The surface this nanobody covers is a helix studded with glutamates and hydrophobic side chains, together with the strands beside it. It belongs to a DUF4936 domain-containing protein from Betaproteobacteria.

Target sequence: MPCSYYIYYRVDLATAAASEARIRELLTAVLKTTGVRGRLMKKRNEPNLWMEVYENVANEAKFEWELAEAVEHLKVQELLLPGTPRHIECFQPQ

Starting nanobody: QVQLVESGGGLVQAEGSLRLSCLVSGDISELWFMGWYRQAPGKQREFVARIARLGITEYADSVRGRFTISKDNSKKTLYLQMGSLQPEDTAVYYCRLSLYGTYWGQGTQVTVSS

The predicted pose of the binder on its target:
Amino acid sequence: MPCSYYIYYRVDLATAAASEARIRELLTAVLKTTGVRGRLMKKRNEPNLWMEVYENVANEAKFEWELAEAVEHLKVQELLLPGTPRHIECFQPQ
Amino acid sequence: QVQLVESGGGLVQAEGSLRLSCLVSGDISELWFMGWYRQAPGKQREFVARIARLGITEYADSVRGRFTISKDNSKKTLYLQMGSLQPEDTAVYYCRLSLYGTYWGQGTQVTVSS
């Protein structure tokens, strides 16, 4: 059963434009290496809370590997509010 | 907050074995993507081994066949079984958690005497 990944974290709004550009580079890199097209969403009324959504991922092992490589290469953790995590949840259809 | 604490380092003779452990503490439900790195004096930190959430592993060429990475999700612990140790394996060994942010341990010293 394919898994859908919901990845969420808080960013510094003072640098939000630069941070969004880097996340869109991440989405592009992941698409190129895995064929999985991701989306960036921002919580209504809480604009520093962002979510990446990658749906119906058939090859979880390859996806997670390539995502980890891209996250490291693009230094995505530097975009987070200090001391806050990059949460990852994986959901499957019933 | 997530914290990583290494243990199991020490002094060992060449051709000997050691097992390193890395305990993950904090509010985390999965050991998403973890690895071991090492740094010898005067050198850059280098990749040793890593293990993905689903168990796929990768090793540096210099340790392939001698080292084994593994994890125990119930104990939130990452392991590195090091065999056939040589003096060039002498370094501070660091545990790393990736994908769920990036966290490093404080390191544990491994010294291999000839």

Every structure and binding outcome here is predicted by computation, not measured. Residues are numbered sequentially along each chain, without an antibody scheme. Each variant mutates the current lead, the best binder so far.

The first variant pairs Arg96Phe with Leu99Tyr in CDR3, which is predicted to make the binder less potent than the start. Arg96 had a salt bridge to target Glu72, and Leu99 lay against target Glu64, Leu67, Ala68 and Ile88. Losing the charge pair may matter, but no reliable pose emerges to show it.

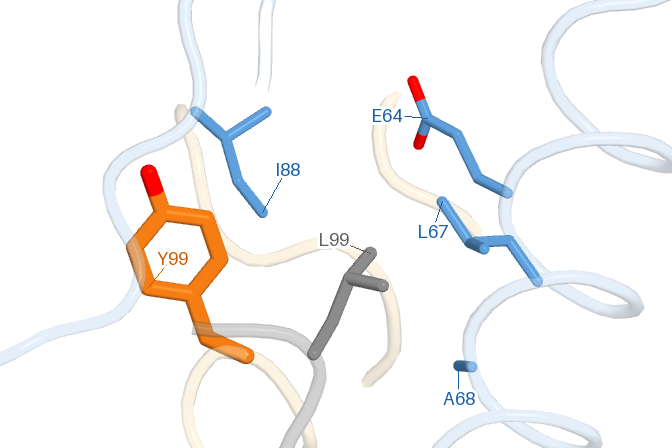
Leu99Tyr near target Glu64, Leu67, Ala68 and Ile88, with the old side chain gray, the new orange and the target's residues blue. Each close-up shows one of several predicted models, with close polar atoms joined by dashes; some don't hold up in repeat predictions, and the text doesn't count them.

Arg53Ile with Leu99Phe destabilizes the modelled complex. In CDR2, Arg53 had bridged target Glu60 and Glu64, which isoleucine cannot do. The variant's placement is too uncertain to reveal new contacts, and neither mutation can be blamed alone.

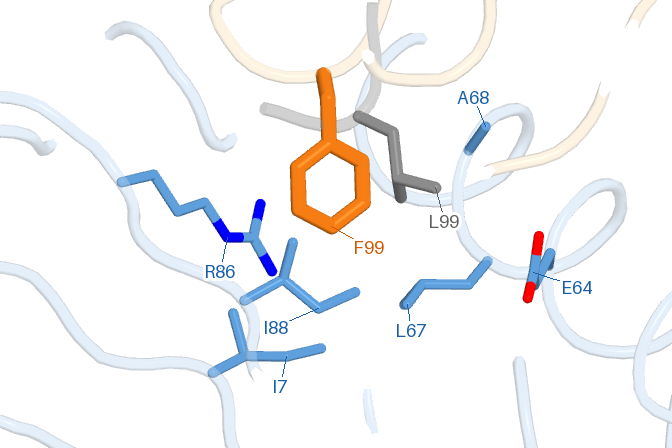
Leu99Phe beside target Leu67, Ala68 and Ile88.

For Trp32Ile with Phe33Met, predicted binding is about unchanged, so the lead stays. In CDR1, Ile32 keeps the tryptophan's partners, target Glu64 and Ile88, while Met33 holds target Trp65 and trades Ala68 for Glu64. Nonaromatic hydrophobic side chains seem adequate here.

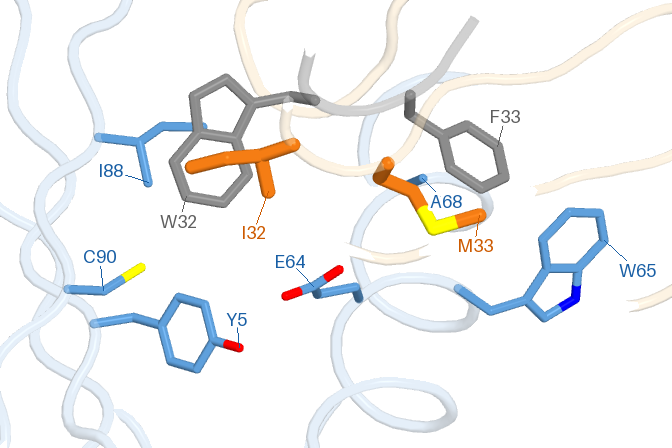
Trp32Ile and Phe33Met near target Glu64, Trp65 and Ile88.

Arg50Lys with Ile56Ala is expected to make the binder more potent, and this becomes the current lead. In CDR2, lysine preserves the arginine's packing on target Trp65 and salt bridge to Glu69. Position 56 moves from target Ala61 to Trp65, perhaps because alanine lets the loop settle differently. The gain comes despite binder Glu58 approaching the like-charged target Glu69.

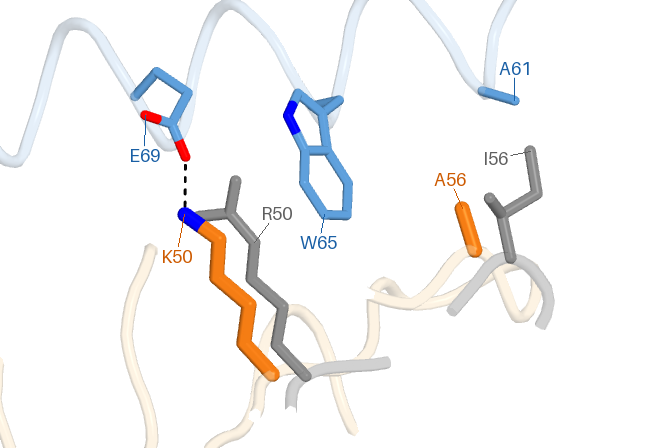
Arg50Lys and Ile56Ala with target Ala61, Trp65 and Glu69.

Together, Leu54Gly, Gly101Ala and Thr102Ser destabilize the predicted complex. Gly54 gives up the leucine's packing on target Glu60 and Ala61, position 101 loses its backbone hydrogen bond to target Gln77, and position 102 leaves that glutamine to hydrogen-bond with target Glu72. The binder shifts and its Lys50 salt bridge breaks, losses that the new contacts apparently cannot repay.

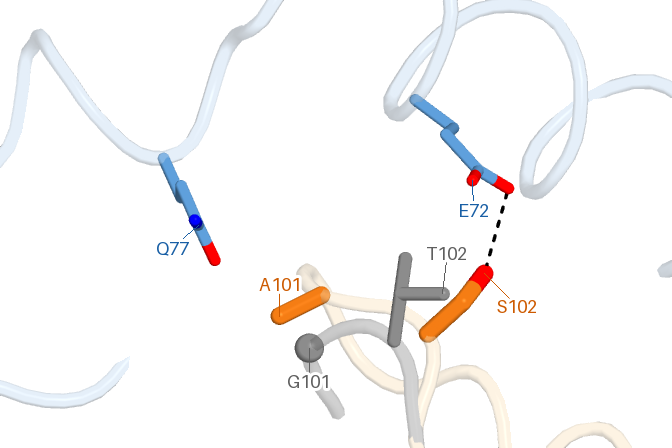
Gly101Ala and Thr102Ser near target Glu72 and Gln77, with the old binder laid onto the new pose.

With Phe33Ile, Arg96Lys and Tyr100Thr, computed binding is much the same, and the lead is kept. Ile33 still touches target Trp65, and Thr100 meets target Ile88 where the tyrosine met Pro85 and His87. Lys96 retains the bridge to target Glu72, suggesting that either positive side chain can serve.

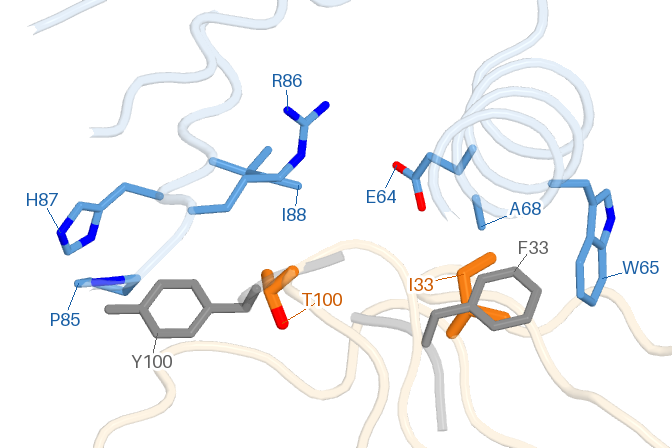
Phe33Ile and Tyr100Thr with target Trp65, Pro85, His87 and Ile88.

Ala56Tyr, Leu99Val and Tyr103Met are predicted to leave the binder far less potent. In the lead, Ala56 rests on target Trp65, Leu99 covers target Leu67, Ala68 and Ile88, and Tyr103 grazes target Pro85. Tyrosine might crowd the first site and valine fall short of the second, but without a dependable pose these are guesses.

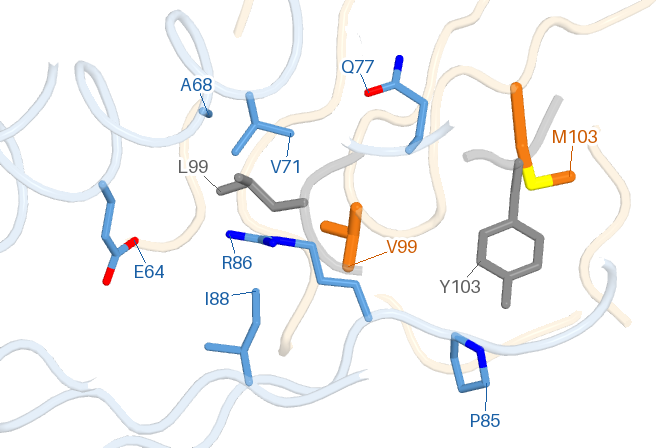
Leu99Val and Tyr103Met near target Ala68, Pro85 and Ile88.

Leu54Ile with Leu99Trp destabilizes the computed complex. Ile54 keeps target Glu60 and Ala61. Trp99 reaches target Ile7 and hydrogen-bonds to the backbone of target Arg86, but lets go of Ala68. Binder Ala56 and Tyr100 also lose packing, so the bulky ring may fit at the expense of other contacts.

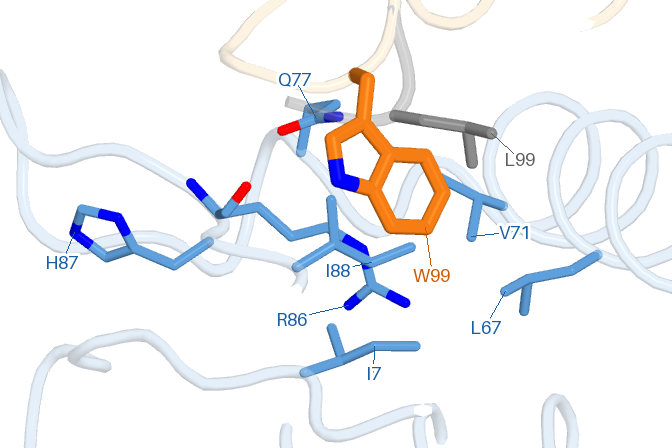
Leu99Trp among target Ile7, Leu67, Arg86 and Ile88.

For Leu99Phe with Tyr100Thr, predicted binding is improved, and both mutations are carried forward. Phe99 adds target Val71 to the leucine's partners, plausibly covering the hydrophobic patch more fully. Thr100 exchanges target Pro85 and His87 for Ile88 and a backbone-to-backbone hydrogen bond with Arg86. Both mutations appeared earlier without a gain, so their company matters.

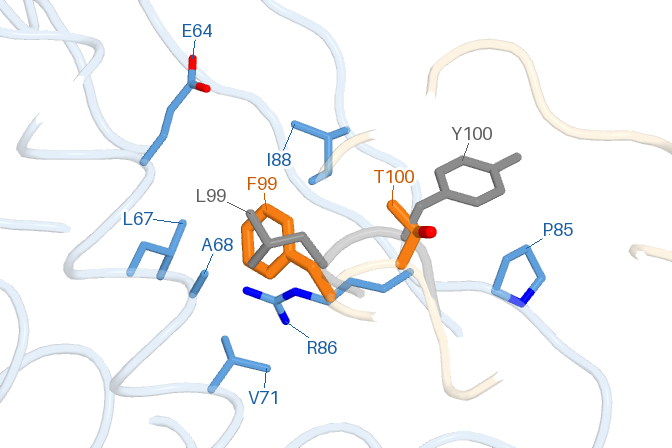
Leu99Phe and Tyr100Thr with target Leu67, Val71, Arg86 and Ile88.

Phe33Thr, Thr57Leu and Thr100Ile are expected to render the binder far less potent. Phe33 lay across target Glu64, Trp65 and Ala68, whereas the small, polar threonine only brushes Glu64. Position 57 loses a faint touch on target Trp65, and Ile100 keeps target Ile88 but drops the backbone bond. Both lost packing and lost bonding could contribute.

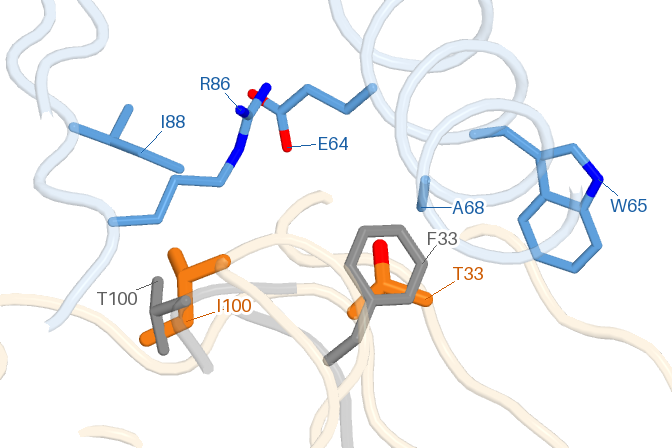
Thr100Ile and Phe33Thr near target Glu64, Trp65, Arg86 and Ile88.

Phe33Leu with Arg96Ala strongly destabilizes the modelled complex. Of the phenylalanine's partners, Leu33 retains only target Trp65, while Ala96 forfeits the bridge to target Glu72. Since similar hydrophobic residues were tolerated at 33, the missing charge is the likelier cause.

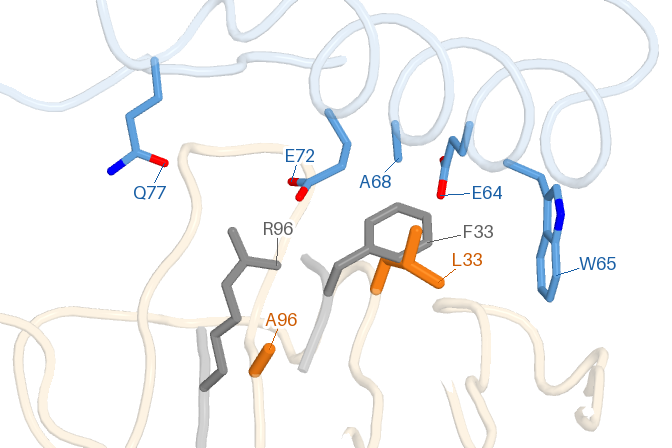
Phe33Leu and Arg96Ala with target Trp65, Ala68 and Glu72.

With Phe33Tyr, Leu54Val and Arg96Thr, predicted binding is badly impaired. Tyr33 gains a hydrogen bond to target Glu69, but positions 33 and 54 both lose target Glu64, and Thr96 makes no lasting contact. Suspicion again falls on the broken bridge to target Glu72, though that loss is not isolated.

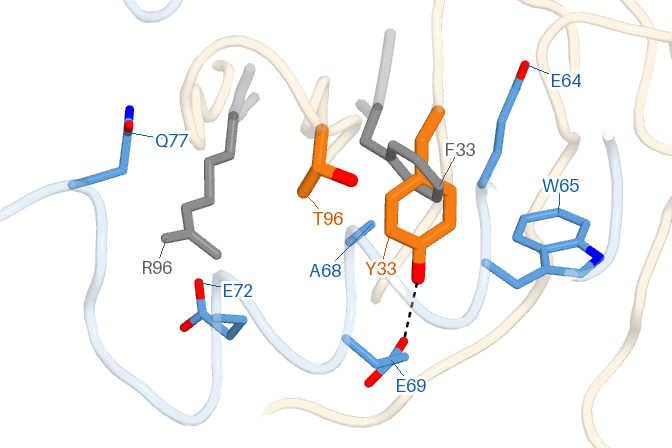
Phe33Tyr and Arg96Thr beside target Trp65, Glu69 and Glu72.

Phe33Trp, Glu58Gln and Phe99Pro are predicted to make the binder much less potent. Glutamine removes the like charge near target Glu69, but tryptophan adds bulk by target Trp65, and proline constrains CDR3 while removing the ring from target Leu67, Ala68, Val71 and Ile88. No trustworthy pose is available to separate these effects.

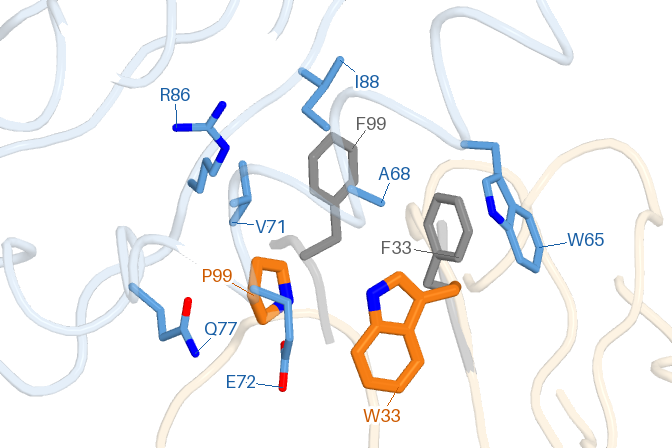
Phe99Pro and Phe33Trp laid onto the earlier design's pose, near target Trp65, Val71 and Ile88.

Arg53Tyr with Phe99Ile greatly destabilizes the predicted complex. Tyr53 swaps the salt bridges to target Glu60 and Glu64 for a backbone hydrogen bond to Glu64 and contact with target Cys90. Ile99 merely skims the patch that phenylalanine covered. The binder shifts and its Lys50 bridge opens, as though two anchors had loosened together.

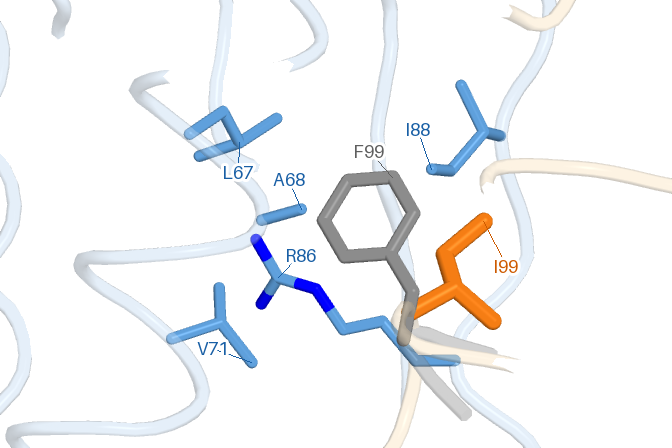
Phe99Ile near target Leu67, Ala68, Val71 and Ile88.

For Phe33Met, Thr100Tyr and Gly101Ser, computed binding is improved, giving a new lead. Met33 keeps only target Trp65, and Ser101 makes glancing contact where glycine had no steady partner. The striking change is at 100, where threonine met target Arg86 and Ile88. Tyrosine nestles among target Ile7, Tyr9, Leu67, Val71 and Val76, hydrogen-bonds to target Glu52 and keeps a backbone bond to Arg86.

A ring tipped with a hydroxyl suits this hydrophobic pocket with its polar partner, and probably drives the gain. The starting Tyr100 lay on target Pro85 and His87 instead, so its new neighbors may steer it inward.

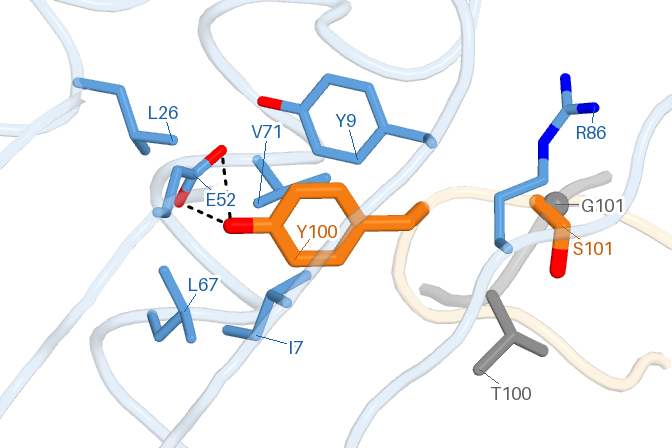
Thr100Tyr and Gly101Ser with target Ile7, Tyr9, Glu52 and Arg86.

Ala56Thr, Phe99Leu and Ser101Gly are expected to leave the binder far less potent. Thr56 loosens the contact with target Trp65, Leu99 keeps the phenylalanine's partners and adds target Glu64, and position 101 stays peripheral. Yet binder Tyr100 loses target Ile7 and Tyr9, supporting the idea that its seating depends on its neighbors.

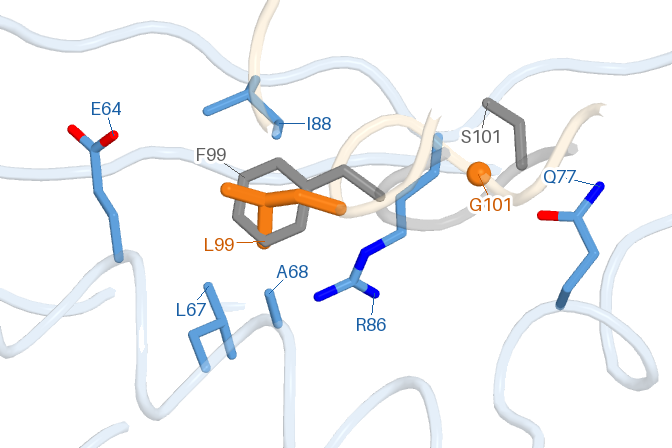
Phe99Leu and Ser101Gly near target Leu67, Gln77, Arg86 and Ile88.

With Trp32Tyr and Phe99Ile, modelled binding is severely impaired. The smaller ring at 32 no longer reaches target Tyr5, and Ile99 loses target Leu67 and Ala68. Binder Tyr100 again withdraws from target Ile7 and Tyr9, this time with its neighbor Ser101 intact, which points to Phe99 as a support.

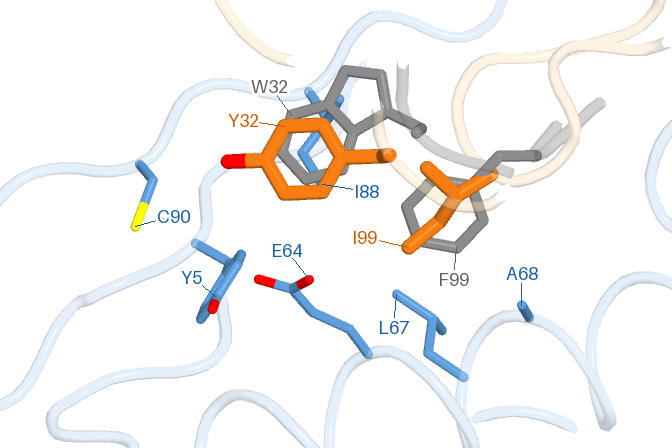
Phe99Ile and Trp32Tyr with target Tyr5, Leu67, Ala68 and Ile88.

Tyr100Thr with Ser101Ala sharply destabilizes the computed complex. Thr100 touches only target Ile88, vacating the pocket and giving up the bond to target Glu52, and the binder shifts. Position 101 has little contact before or after, so the missing tyrosine is the likelier explanation.

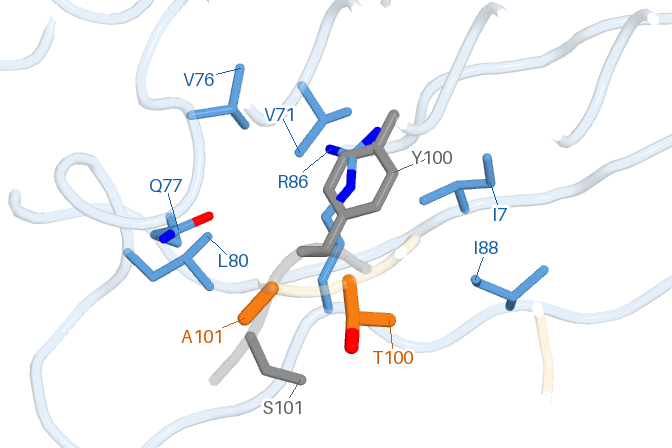
Tyr100Thr and Ser101Ala near target Ile7, Val71, Arg86 and Ile88.

The best design overall is the one made by Phe33Met, Thr100Tyr and Gly101Ser. Relative to the start, it carries Phe33Met, Arg50Lys, Ile56Ala, Leu99Phe and Gly101Ser. It is predicted to bind far better, with moderate confidence in the modelled interface.

Final nanobody: QVQLVESGGGLVQAEGSLRLSCLVSGDISELWMMGWYRQAPGKQREFVAKIARLGATEYADSVRGRFTISKDNSKKTLYLQMGSLQPEDTAVYYCRLSFYSTYWGQGTQVTVSS

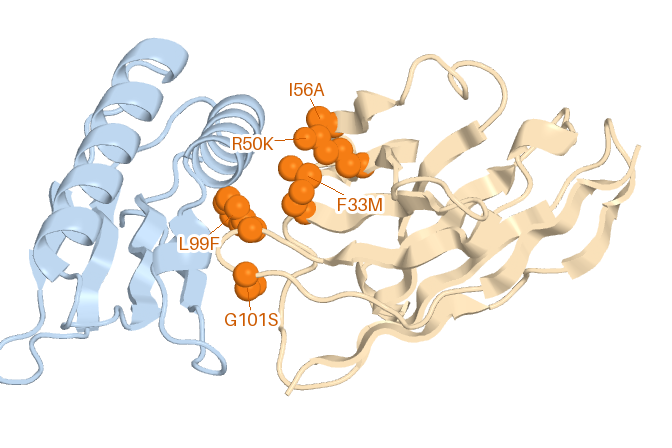
The final complex, with the target pale blue, the binder pale orange and side chains that differ from the start as orange spheres.

Against this target, the predictions favor an aromatic pair in CDR3: Phe99 on target Leu67, Ala68 and Ile88, and Tyr100 reaching between helix and strands to target Glu52. They also favor positive charges along the acidic helix, with binder Arg53 facing Glu60 and Glu64, and lysine or arginine at binder positions 50 and 96 facing Glu69 and Glu72. Around these, the favored binder has tryptophan at 32, leucine at 54, and a hydrophobic residue such as methionine at 33 joining a small alanine at 56 on target Trp65.

Because mutations came in groups, the warnings are inferences. The predictions discourage neutralizing binder positions 53 or 96, putting a small polar residue at 33, and replacing either ring once Phe99 and Tyr100 are seated together.